Minibinder design against a putative pre-16S rRNA nuclease

The target is a putative pre-16S rRNA nuclease from Pseudomonadota: MNDHTCTYLAFDYGEKYIGVAVGSSHSRLAEPVTTLRGSAKNPDWVRISRLLEEWRPDALVVGLPLNMDGSDNPMTRAARAFGQSLKERYNLPLHMVDERLSTLAARDILNEAGVPMRRHKSRLDQVAAQTILQAFLNELPGETP

The starting minibinder is: SDESWRENPEALAAYFEAKARSGGAEEALRELRRIIVDQVRSMGDDPEDFEQLIMRFQLYARIQAIRRRQQQ

A model of the two together, with the target as the first chain:
């Protein structure tokens, strides 16, 4: 059976920015990569393609920003559309990850910190992508690091 | 008290994972959250500070996973 390490590239999808993180099934650790300008309606496909060429992921992960009660909102629909566009463009497996379990905690922590968080806006978007991917990696079957 | 263990990622992980597995996951999350908030409020722009923050969020997510499994 396949025993190769799988590389994942994850996207935290937002109105103006998309946070990016990378991780592997071997290490089971998510690391921030970058923040992309662009929204679901106008993603920077040139930069996304360059990231895929650089990292050569085996699968993609996209955060799913549900309302607290589990219902969809416009951002949820935009995230699904973004995920579908990734799937169509790159023909890679796609995983949608419920952000309520991971991203809300990270965002709540960073919001509590206050003014220093604004100085770290780009890092915040990357951390959000990291937490999405980390939640996904933590649920993979098999040995954890 | 000596708080230098907070800056050692292995020591920090060992402490909080042990606490979480012994039934203290909620308290572990509250303590780790305070450590992270304090860091963000005081940290500068050094790459090492950001790397430490990343590792602490990775640990936070692991403790959340432990809690989630215990609640099933």
């Amino acid at each position: 059976m396949n025993d190769h390490t799988c590389t994942y590239l994850a996207f935290d999808y937002g109105e103006k920015y998309i946070g990016v993180a990378v991780g592997s099934s071997h290490s089971r650790l998510a690391e921030p990569v970058t923040t992309l300008r662009g929204s679901a309606k106008n993603p920077d496909w040139v930069r996304i393609s360059r990231l895929l060429e650089e990292w050569r992921p085996d699968a993609l992960v996209v955060g799913l920003p549900l309302n607290m009660d589990g219902s969809d909102n416009p951002m949820t629909r935009a995230a699904r559309a973004f995920g579908q566009s990734l799937k169509e463009r790159y023909n890679l497996p796609l995983h949608m990850v419920d952000e309520r379990l991971s991203t809300l905690a990270a965002r709540d922590i960073l919001n509590e910190a206050g003014v220093p968080m604004r100085r770290h806006k780009s890092r915040l978007d990357q951390v959000a992508a990291q937490t999405i991917l980390q939640a996904f990696l933590n649920e993979l079957p098999g040995e954890t690091p | 008290s000596d708080e230098s263990w907070r800056e050692n990622p292995e020591a920090l992980a060992a402490y909080f994972e042990a606490k979480a597995r012994s039934g203290g996951a909620e308290e572990a999350l509250r303590e780790l959250r305070r450590i992270i908030v304090d860091q963000v409020r005081s940290m500068g722009d050094d790459p090492e500070d950001f790397e430490q923050l990343i590792m602490r969020f990775q640990l936070y997510a692991r403790i959340q996973a432990i809690r989630r499994r215990q609640q099933q």

Every statement about binding rests on a computed assessment of a predicted structure, and nothing here is measured.

The first variant is I54Q. In the binder's fourth helix, Ile54 packs against target Pro32 and Gln130 and hydrogen-bonds to Gln130 through its backbone. Does the variant retain less, more or the same affinity as the starting design?

Prediction: About the same, so the start remains the current lead. Gln54 keeps Pro32 but lets go of Gln130, and binder Phe50 slips off target Val127. The isoleucine appears dispensable.

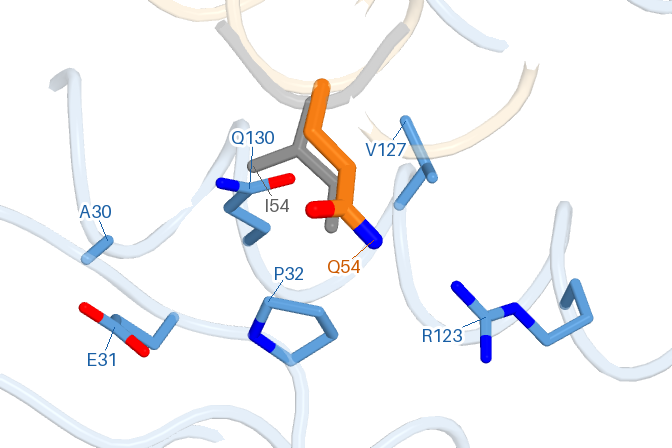
I54Q beside target Pro32 and Gln130, with the old side chain gray, the new one orange and target residues blue. Only one of the repeated predictions is pictured each time, with dashes for its possible hydrogen bonds; the discussion ignores those that don't recur across predictions.

Next comes R33S/F50V/A61Y/R62F. In the binder's third helix, Arg33 forms a salt bridge with target Glu112, packs against Ile109 and bonds to the Asp108 backbone. In the fourth, Phe50 rests on target Arg123 and Val127, Ala61 meets Gln134, and Arg62 grazes Leu29 and Asn138. Does the variant lose or gain affinity?

Prediction: It loses a great deal. No reliable bound arrangement emerges. Giving up both a salt bridge and an aromatic ring could be costly, but the four replacements cannot be judged separately.

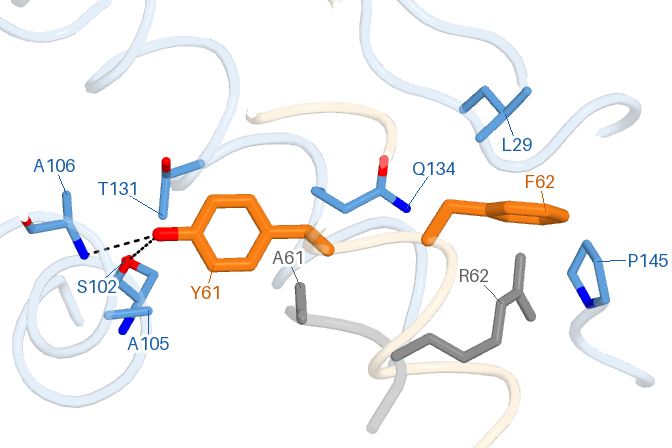
A61Y and R62F near target Leu29, Thr131 and Gln134.

V37I/I54S enlarges Val37, which lies against target Glu112 and Ala113 from the third helix, and shrinks Ile54 beside Pro32 and Gln130. Is it an improvement on the current lead?

Prediction: Yes, and it becomes the current lead. Ile37 keeps the same partners, while Ser54 keeps Pro32 and the backbone bond to Gln130. Binder Gln58 and Arg62 now reach target Leu29, though Arg33 releases Asp108. A small serine may let the helix settle closer, but the extra carbon of Ile37 could matter too.

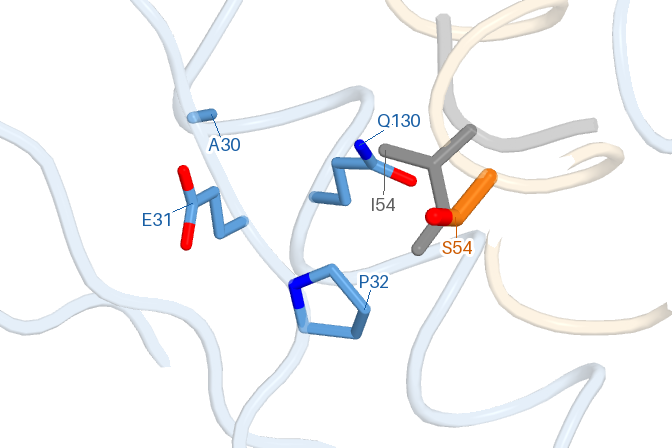
I54S beside target Pro32 and Gln130.

R33Y/R41D removes two arginines from the binder's third helix. Arg33 pairs with target Glu112, and Arg41 bonds to the backbones of Glu112 and Ala113. Does this help, hurt or make no difference?

Prediction: It hurts badly, leaving the binder's placement uncertain. Tyrosine cannot form the salt bridge, and aspartate brings negative charge toward an acidic residue and backbone carbonyls. Either could contribute.

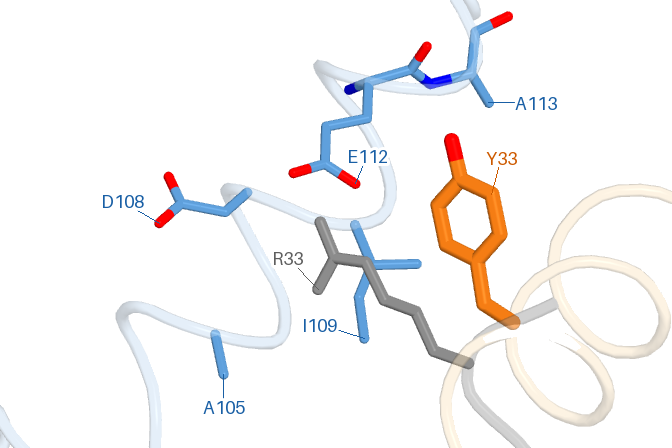
R33Y near target Asp108, Ile109 and Glu112.

In D45Q/F57I/R68Y/R69F, the binder's loop residue Asp45 starts out bonded to target Arg119 and Arg123. Phe57, midway along the fourth helix, covers target Ala106, Ile109, Leu110 and Val127. Near that helix's end, Arg68 pairs with target Glu139 and Arg69 bonds to the Asn138 backbone. Is the variant an improvement or a regression?

Prediction: A regression, with the binder shifting position. Gln45 meets the Arg119 backbone and His120, while Ile57 reaches Thr131 but loses Ile109 and Val127. Tyr68 turns to Leu101, and Phe69 finds no lasting partner. Lost charge pairs and poorer coverage of the hydrophobic patch are both plausible causes.

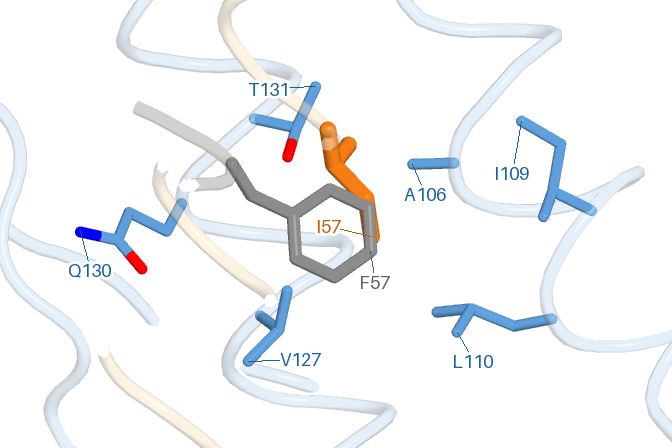
F57I among target Ala106, Ile109, Leu110, Val127 and Thr131.

S54R/R69E replaces the binder's serine beside target Pro32 and Gln130, along with the arginine bonded to the Asn138 backbone. What happens to the bound state?

Prediction: It is strongly destabilised, and no dependable complex is modelled. Position 54 has accepted isoleucine and glutamine, but arginine may be too long or too charged. Glu69 might also repel target Glu139.

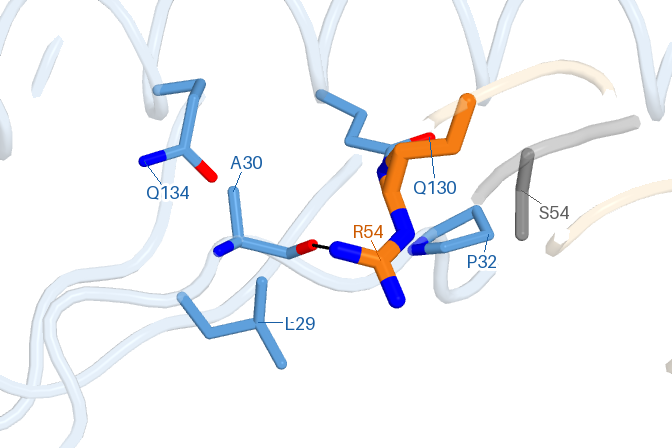
S54R near target Pro32, Gln130 and Gln134.

R41I/P47R changes binder Arg41, bonded to the target's Glu112 and Ala113 backbones, and Pro47, which only brushes Arg123 from the start of the fourth helix. How much affinity does the variant retain relative to the current lead?

Prediction: Less. Ile41 still touches Ala113, but its side chain cannot form hydrogen bonds. Arg47 hardly engages Arg123 and places like charges near each other. Either effect could explain the decline, and the binder also loses its packing against target Leu29.

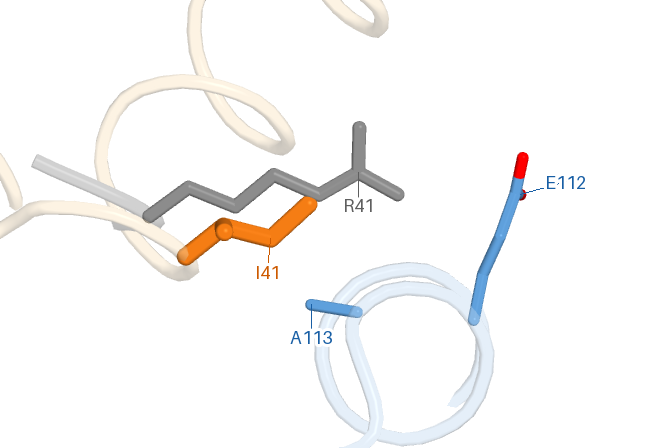
R41I beside target Glu112 and Ala113.

A61M is a single replacement in the binder's fourth helix, where Ala61 touches target Gln134 and bonds through its backbone to Asn138. Is affinity lost or gained?

Prediction: It is gained, and this variant becomes the current lead. Met61 keeps those contacts and extends to target Ser102 and Thr131. The flexible, nonpolar chain probably fills space that alanine leaves empty, and with no other replacement present, the credit belongs to it.

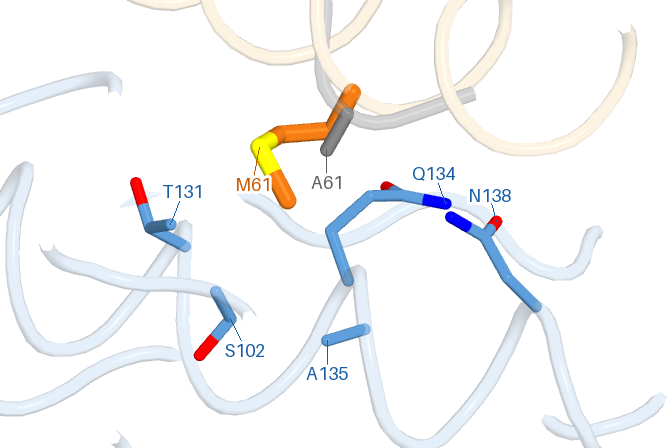
A61M among target Ser102, Thr131, Gln134 and Asn138.

F50M replaces the binder ring that now lies across target Pro32, Arg123, Gln126 and Val127. Does it improve on the current lead?

Prediction: No, it is a step backward. Met50 holds only Arg123. This site seems to favor a broad, flat ring that can span neighbors a slender chain misses.

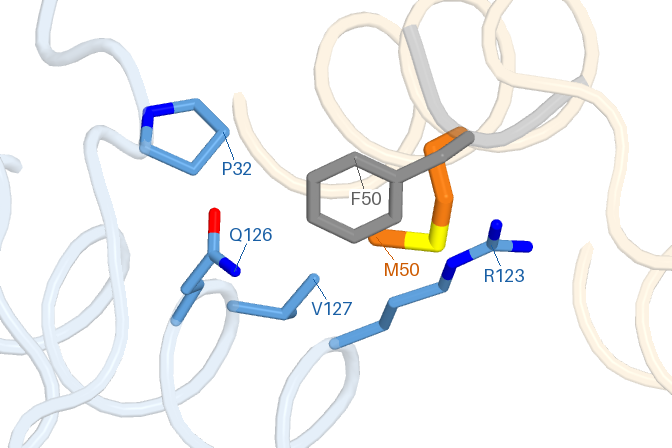
F50M near target Pro32, Arg123, Gln126 and Val127.

V40I/Y60F alters both of the binder's contacting helices. Val40 packs against target Leu110, Ala113 and Val115, and Tyr60 against Ile109. Is the pair helpful, harmful or neutral?

Prediction: Helpful, and it becomes the current lead. Phe60 adds target Ala105, although Ile40 keeps only Ala113. Elsewhere, binder Met43 engages target His120 and Phe57 reaches Thr131, while Arg41 releases Ala113. A ring without a hydroxyl may suit the nonpolar surface better, but neither replacement is tested alone.

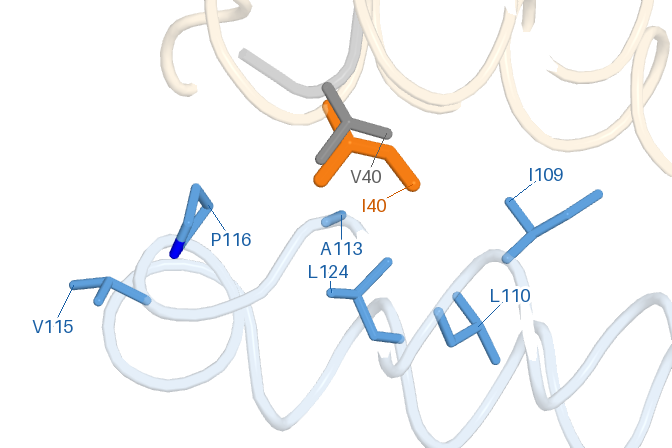
V40I near target Leu110, Ala113, Val115 and Leu124.

M61R/R68M exchanges two residue types along the binder's fourth helix. Met61 now nestles among target Ser102, Thr103, Thr131, Gln134 and Ala135, and Arg68 pairs with Glu139. Is this an improvement or a regression?

Prediction: A large regression, without a trustworthy docked position. Arginine at 61 would probably bury a charge among uncharged neighbors, and methionine at 68 cannot keep the salt bridge.

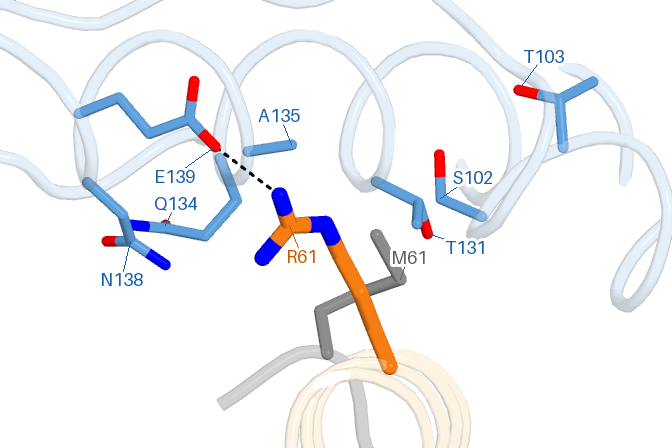
M61R near target Ser102, Thr131, Gln134 and Ala135.

R33Q/M61Q puts glutamine in place of both the binder arginine paired with target Glu112 and the methionine lodged between Ser102 and Ala135. How does the bound state respond?

Prediction: It is greatly destabilised. Gln33 keeps Ile109 but offers Glu112 only a neutral hydrogen bond. Gln61 bonds to the Thr131 backbone and keeps Gln134, yet loses Ser102, Thr103 and Ala135. Hydrogen bonds appear to be poor substitutes here for the charge pair, the nonpolar packing or both.

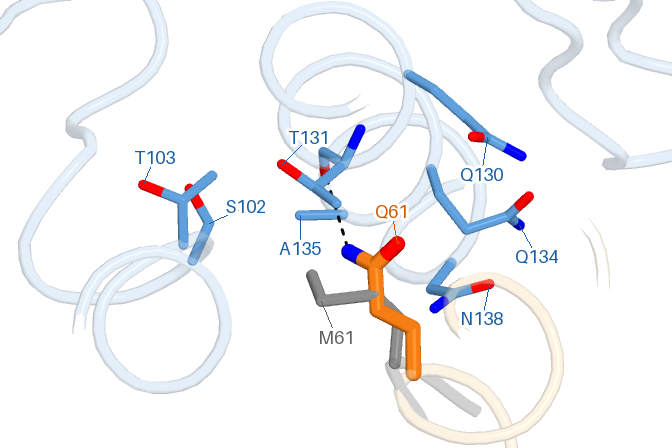
M61Q near target Ser102, Thr103, Thr131, Gln134 and Ala135.

F50V/R68H changes the binder's ring over target Pro32, Arg123, Gln126 and Val127, together with its partner for Glu139. Does the variant retain less, more or the same affinity?

Prediction: Far less. Val50 touches only Arg123, as methionine does, and His68 makes no persistent contact. The result with F50M suggests that losing the ring explains part of this. The shorter, mostly neutral histidine may add to the cost.

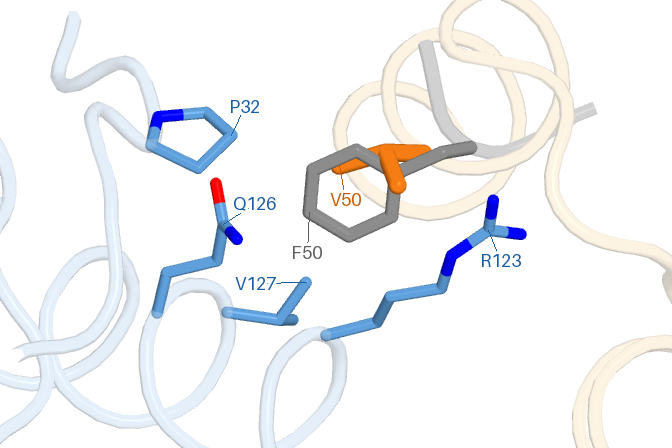
F50V near target Pro32, Arg123, Gln126 and Val127.

S4R/Q58S/F60Y/M61A restores the binder's original residues at 60 and 61, where Phe60 covers target Ala105 and Ile109 and Met61 reaches from Ser102 to Ala135. It also replaces Gln58, bonded to the target's Ala30 backbone, and Ser4, which sits off the interface in the first helix. Does affinity fall or rise?

Prediction: It falls sharply. Tyr60 loses Ala105, Ala61 only skims Gln134 and Asn138, and Ser58 loses the bond to Ala30. Arg4 stays clear of the target. Undoing the beneficial A61M probably contributes, though other losses accompany it.

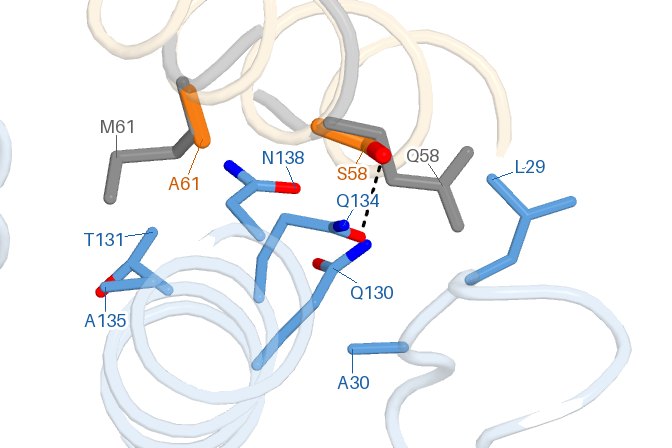
M61A and Q58S near target Ala30, Gln130, Thr131 and Gln134.

R33V/F57T shortens two binder side chains that share target Ile109. Arg33 also pairs with Glu112, while Phe57 also covers Ala106, Leu110, Val127 and Thr131. Is the variant an improvement on the current lead?

Prediction: No, it is a long step backward, and where it binds is unresolved. Valine cannot pair with Glu112, and a small, polar threonine would probably leave the hydrophobic patch poorly covered.

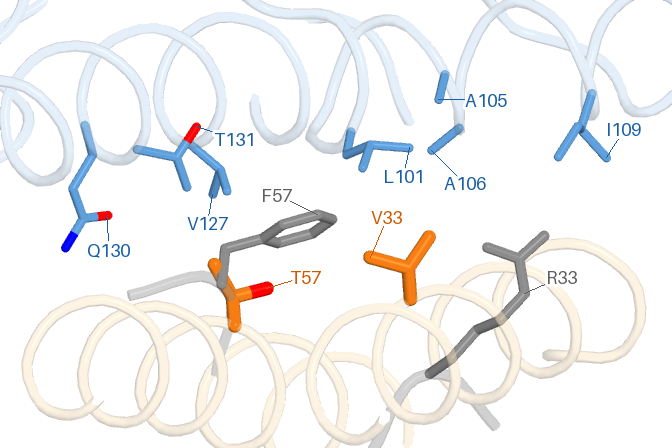
F57T and R33V near target Ala106, Ile109, Val127 and Thr131.

A11V/P47D/Q58N/Q64L spreads across the binder. Ala11, in the second helix, has no regular target partner, and Pro47 brushes target Arg123. Gln58 and Gln64 bond to the target backbone at Ala30 and Ser102, respectively. Does the set help, hurt or leave binding unchanged?

Prediction: It helps, and becomes the current lead. Asp47 forms a salt bridge with Arg123, which also bonds to the backbone of binder Asp46. Asn58 keeps Ala30 and adds a hydrogen bond to Gln130. Leu64 trades its bond for packing against Ala105, and Val11 stays off the interface. The charge pair, shorter amide and nonpolar contact all plausibly suit their surroundings, but none is isolated.

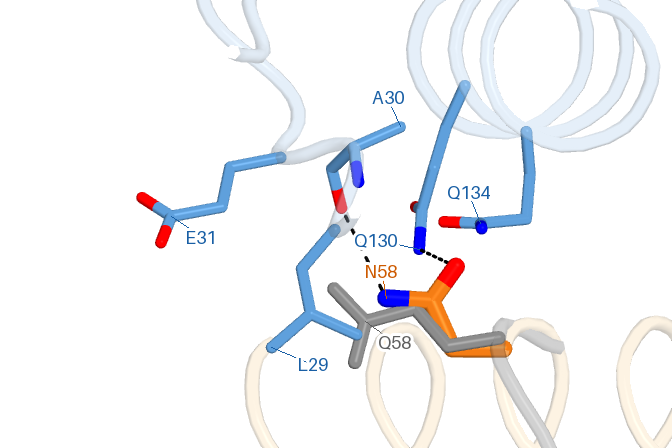
Q58N beside target Ala30 and Gln130.

M55Q/F57M replaces binder Met55, which has no lasting target contact, and Phe57, on the patch formed by target Ala106, Ile109, Leu110, Val127 and Thr131. Is it an improvement or a regression?

Prediction: Neither, so the current lead stays. Gln55 remains uninvolved, and Met57 loses Ile109 and Leu110. However, binder Leu53 now packs against target Val127, and Asn58 against Gln134, which may compensate.

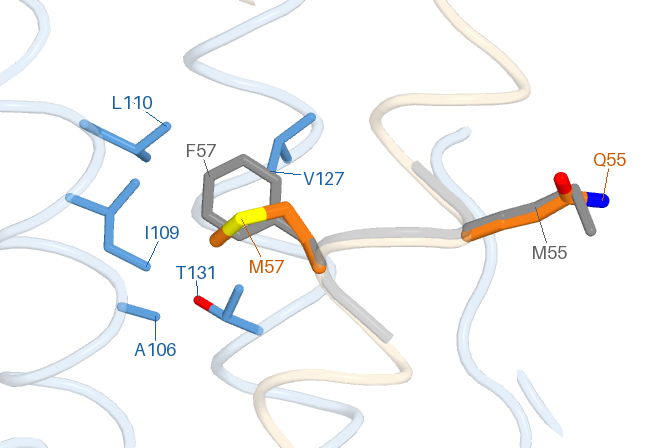
F57M and M55Q near target Ala106, Ile109, Leu110 and Val127.

D38E/F57M combines the same replacement of the ring with one at Asp38, a third-helix binder residue with no regular target partner. What is the effect on the bound state?

Prediction: It is essentially unaltered, and neither replacement is kept. Glu38 stays off the target, while Met57 holds Ala106 and Val127. Binder Leu53 and Asn58 again add packing, and Phe60 reaches target Ala106. Position 57 seems able to do without a ring if the side chain is long and nonpolar.

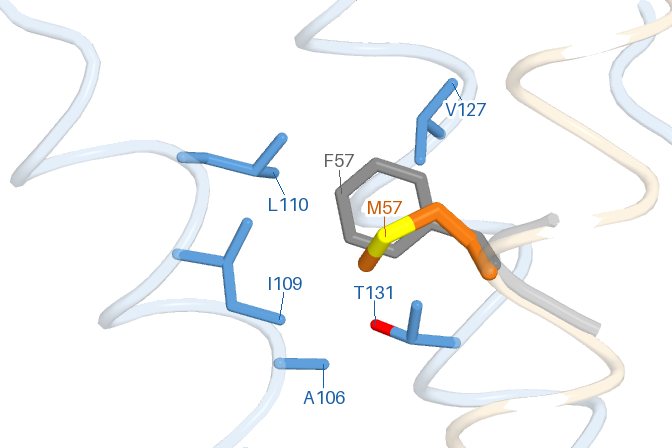
F57M among target Ala106, Ile109, Leu110, Val127 and Thr131.

R33F/M43Q/F50W/S54N changes four binder residues in contact with the target. Arg33 pairs with Glu112, the loop residue Met43 holds His120, Phe50 spans Pro32 to Val127, and Ser54 hydrogen-bonds to Gln130. How much affinity does the variant retain relative to the current lead?

Prediction: Far less, with no convincing bound structure. The salt bridge cannot survive, and tryptophan may overcrowd its site, but the individual effects are unknown.

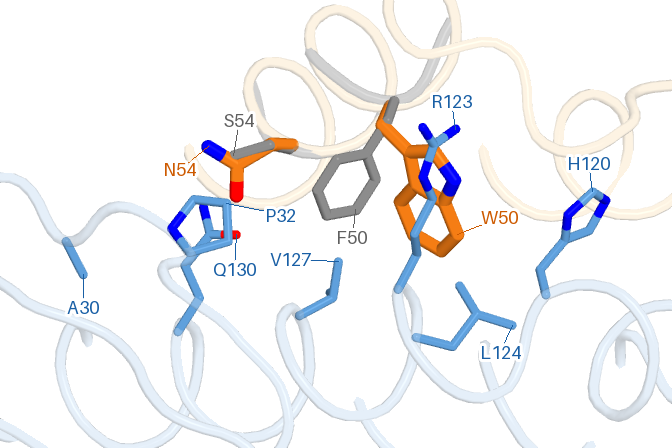
F50W and S54N laid onto the earlier design's pose, near target Pro32, Arg123, Val127 and Gln130.

The best design overall carries A11V/V37I/V40I/P47D/I54S/Q58N/Y60F/A61M/Q64L. It is predicted to bind far better than the start, with a confidently modelled interface.

Its sequence is: SDESWRENPEVLAAYFEAKARSGGAEEALRELRRIIIDQIRSMGDDDEDFEQLSMRFNLFMRILAIRRRQQQ

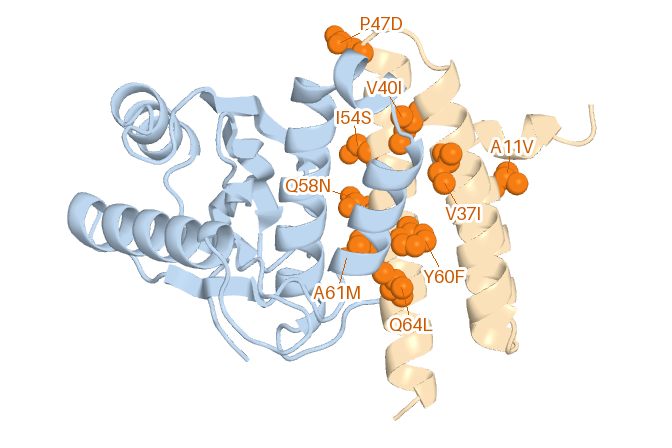
The final complex, with the target pale blue, the binder pale orange and side chains that differ from the start as orange spheres.

For this target, the predictions favor a nonpolar center on the binder's fourth helix. The clearest preferences are phenylalanine at 50, across target Pro32 and Val127, and methionine at 61, against Ser102, Thr131 and Ala135. Position 57 accepts phenylalanine or methionine over Ala106 and Val127. With less direct evidence, the predictions also favor Phe60 and Leu64 against target Ala105, and isoleucines at 37 and 40 along Glu112 and Ala113.

Around that center, they favor matched charges: binder Arg33 with target Glu112, Asp47 with Arg123, and Arg68 with Glu139. Binder Arg41 holds the Glu112 backbone, and the compact, polar Ser54 and Asn58 bond to Gln130. The predictions argue against losing those arginines, shrinking 50, placing short branched residues at 57, putting arginine at 54, or using polar or charged side chains at 61, although most of these warnings come from combined replacements.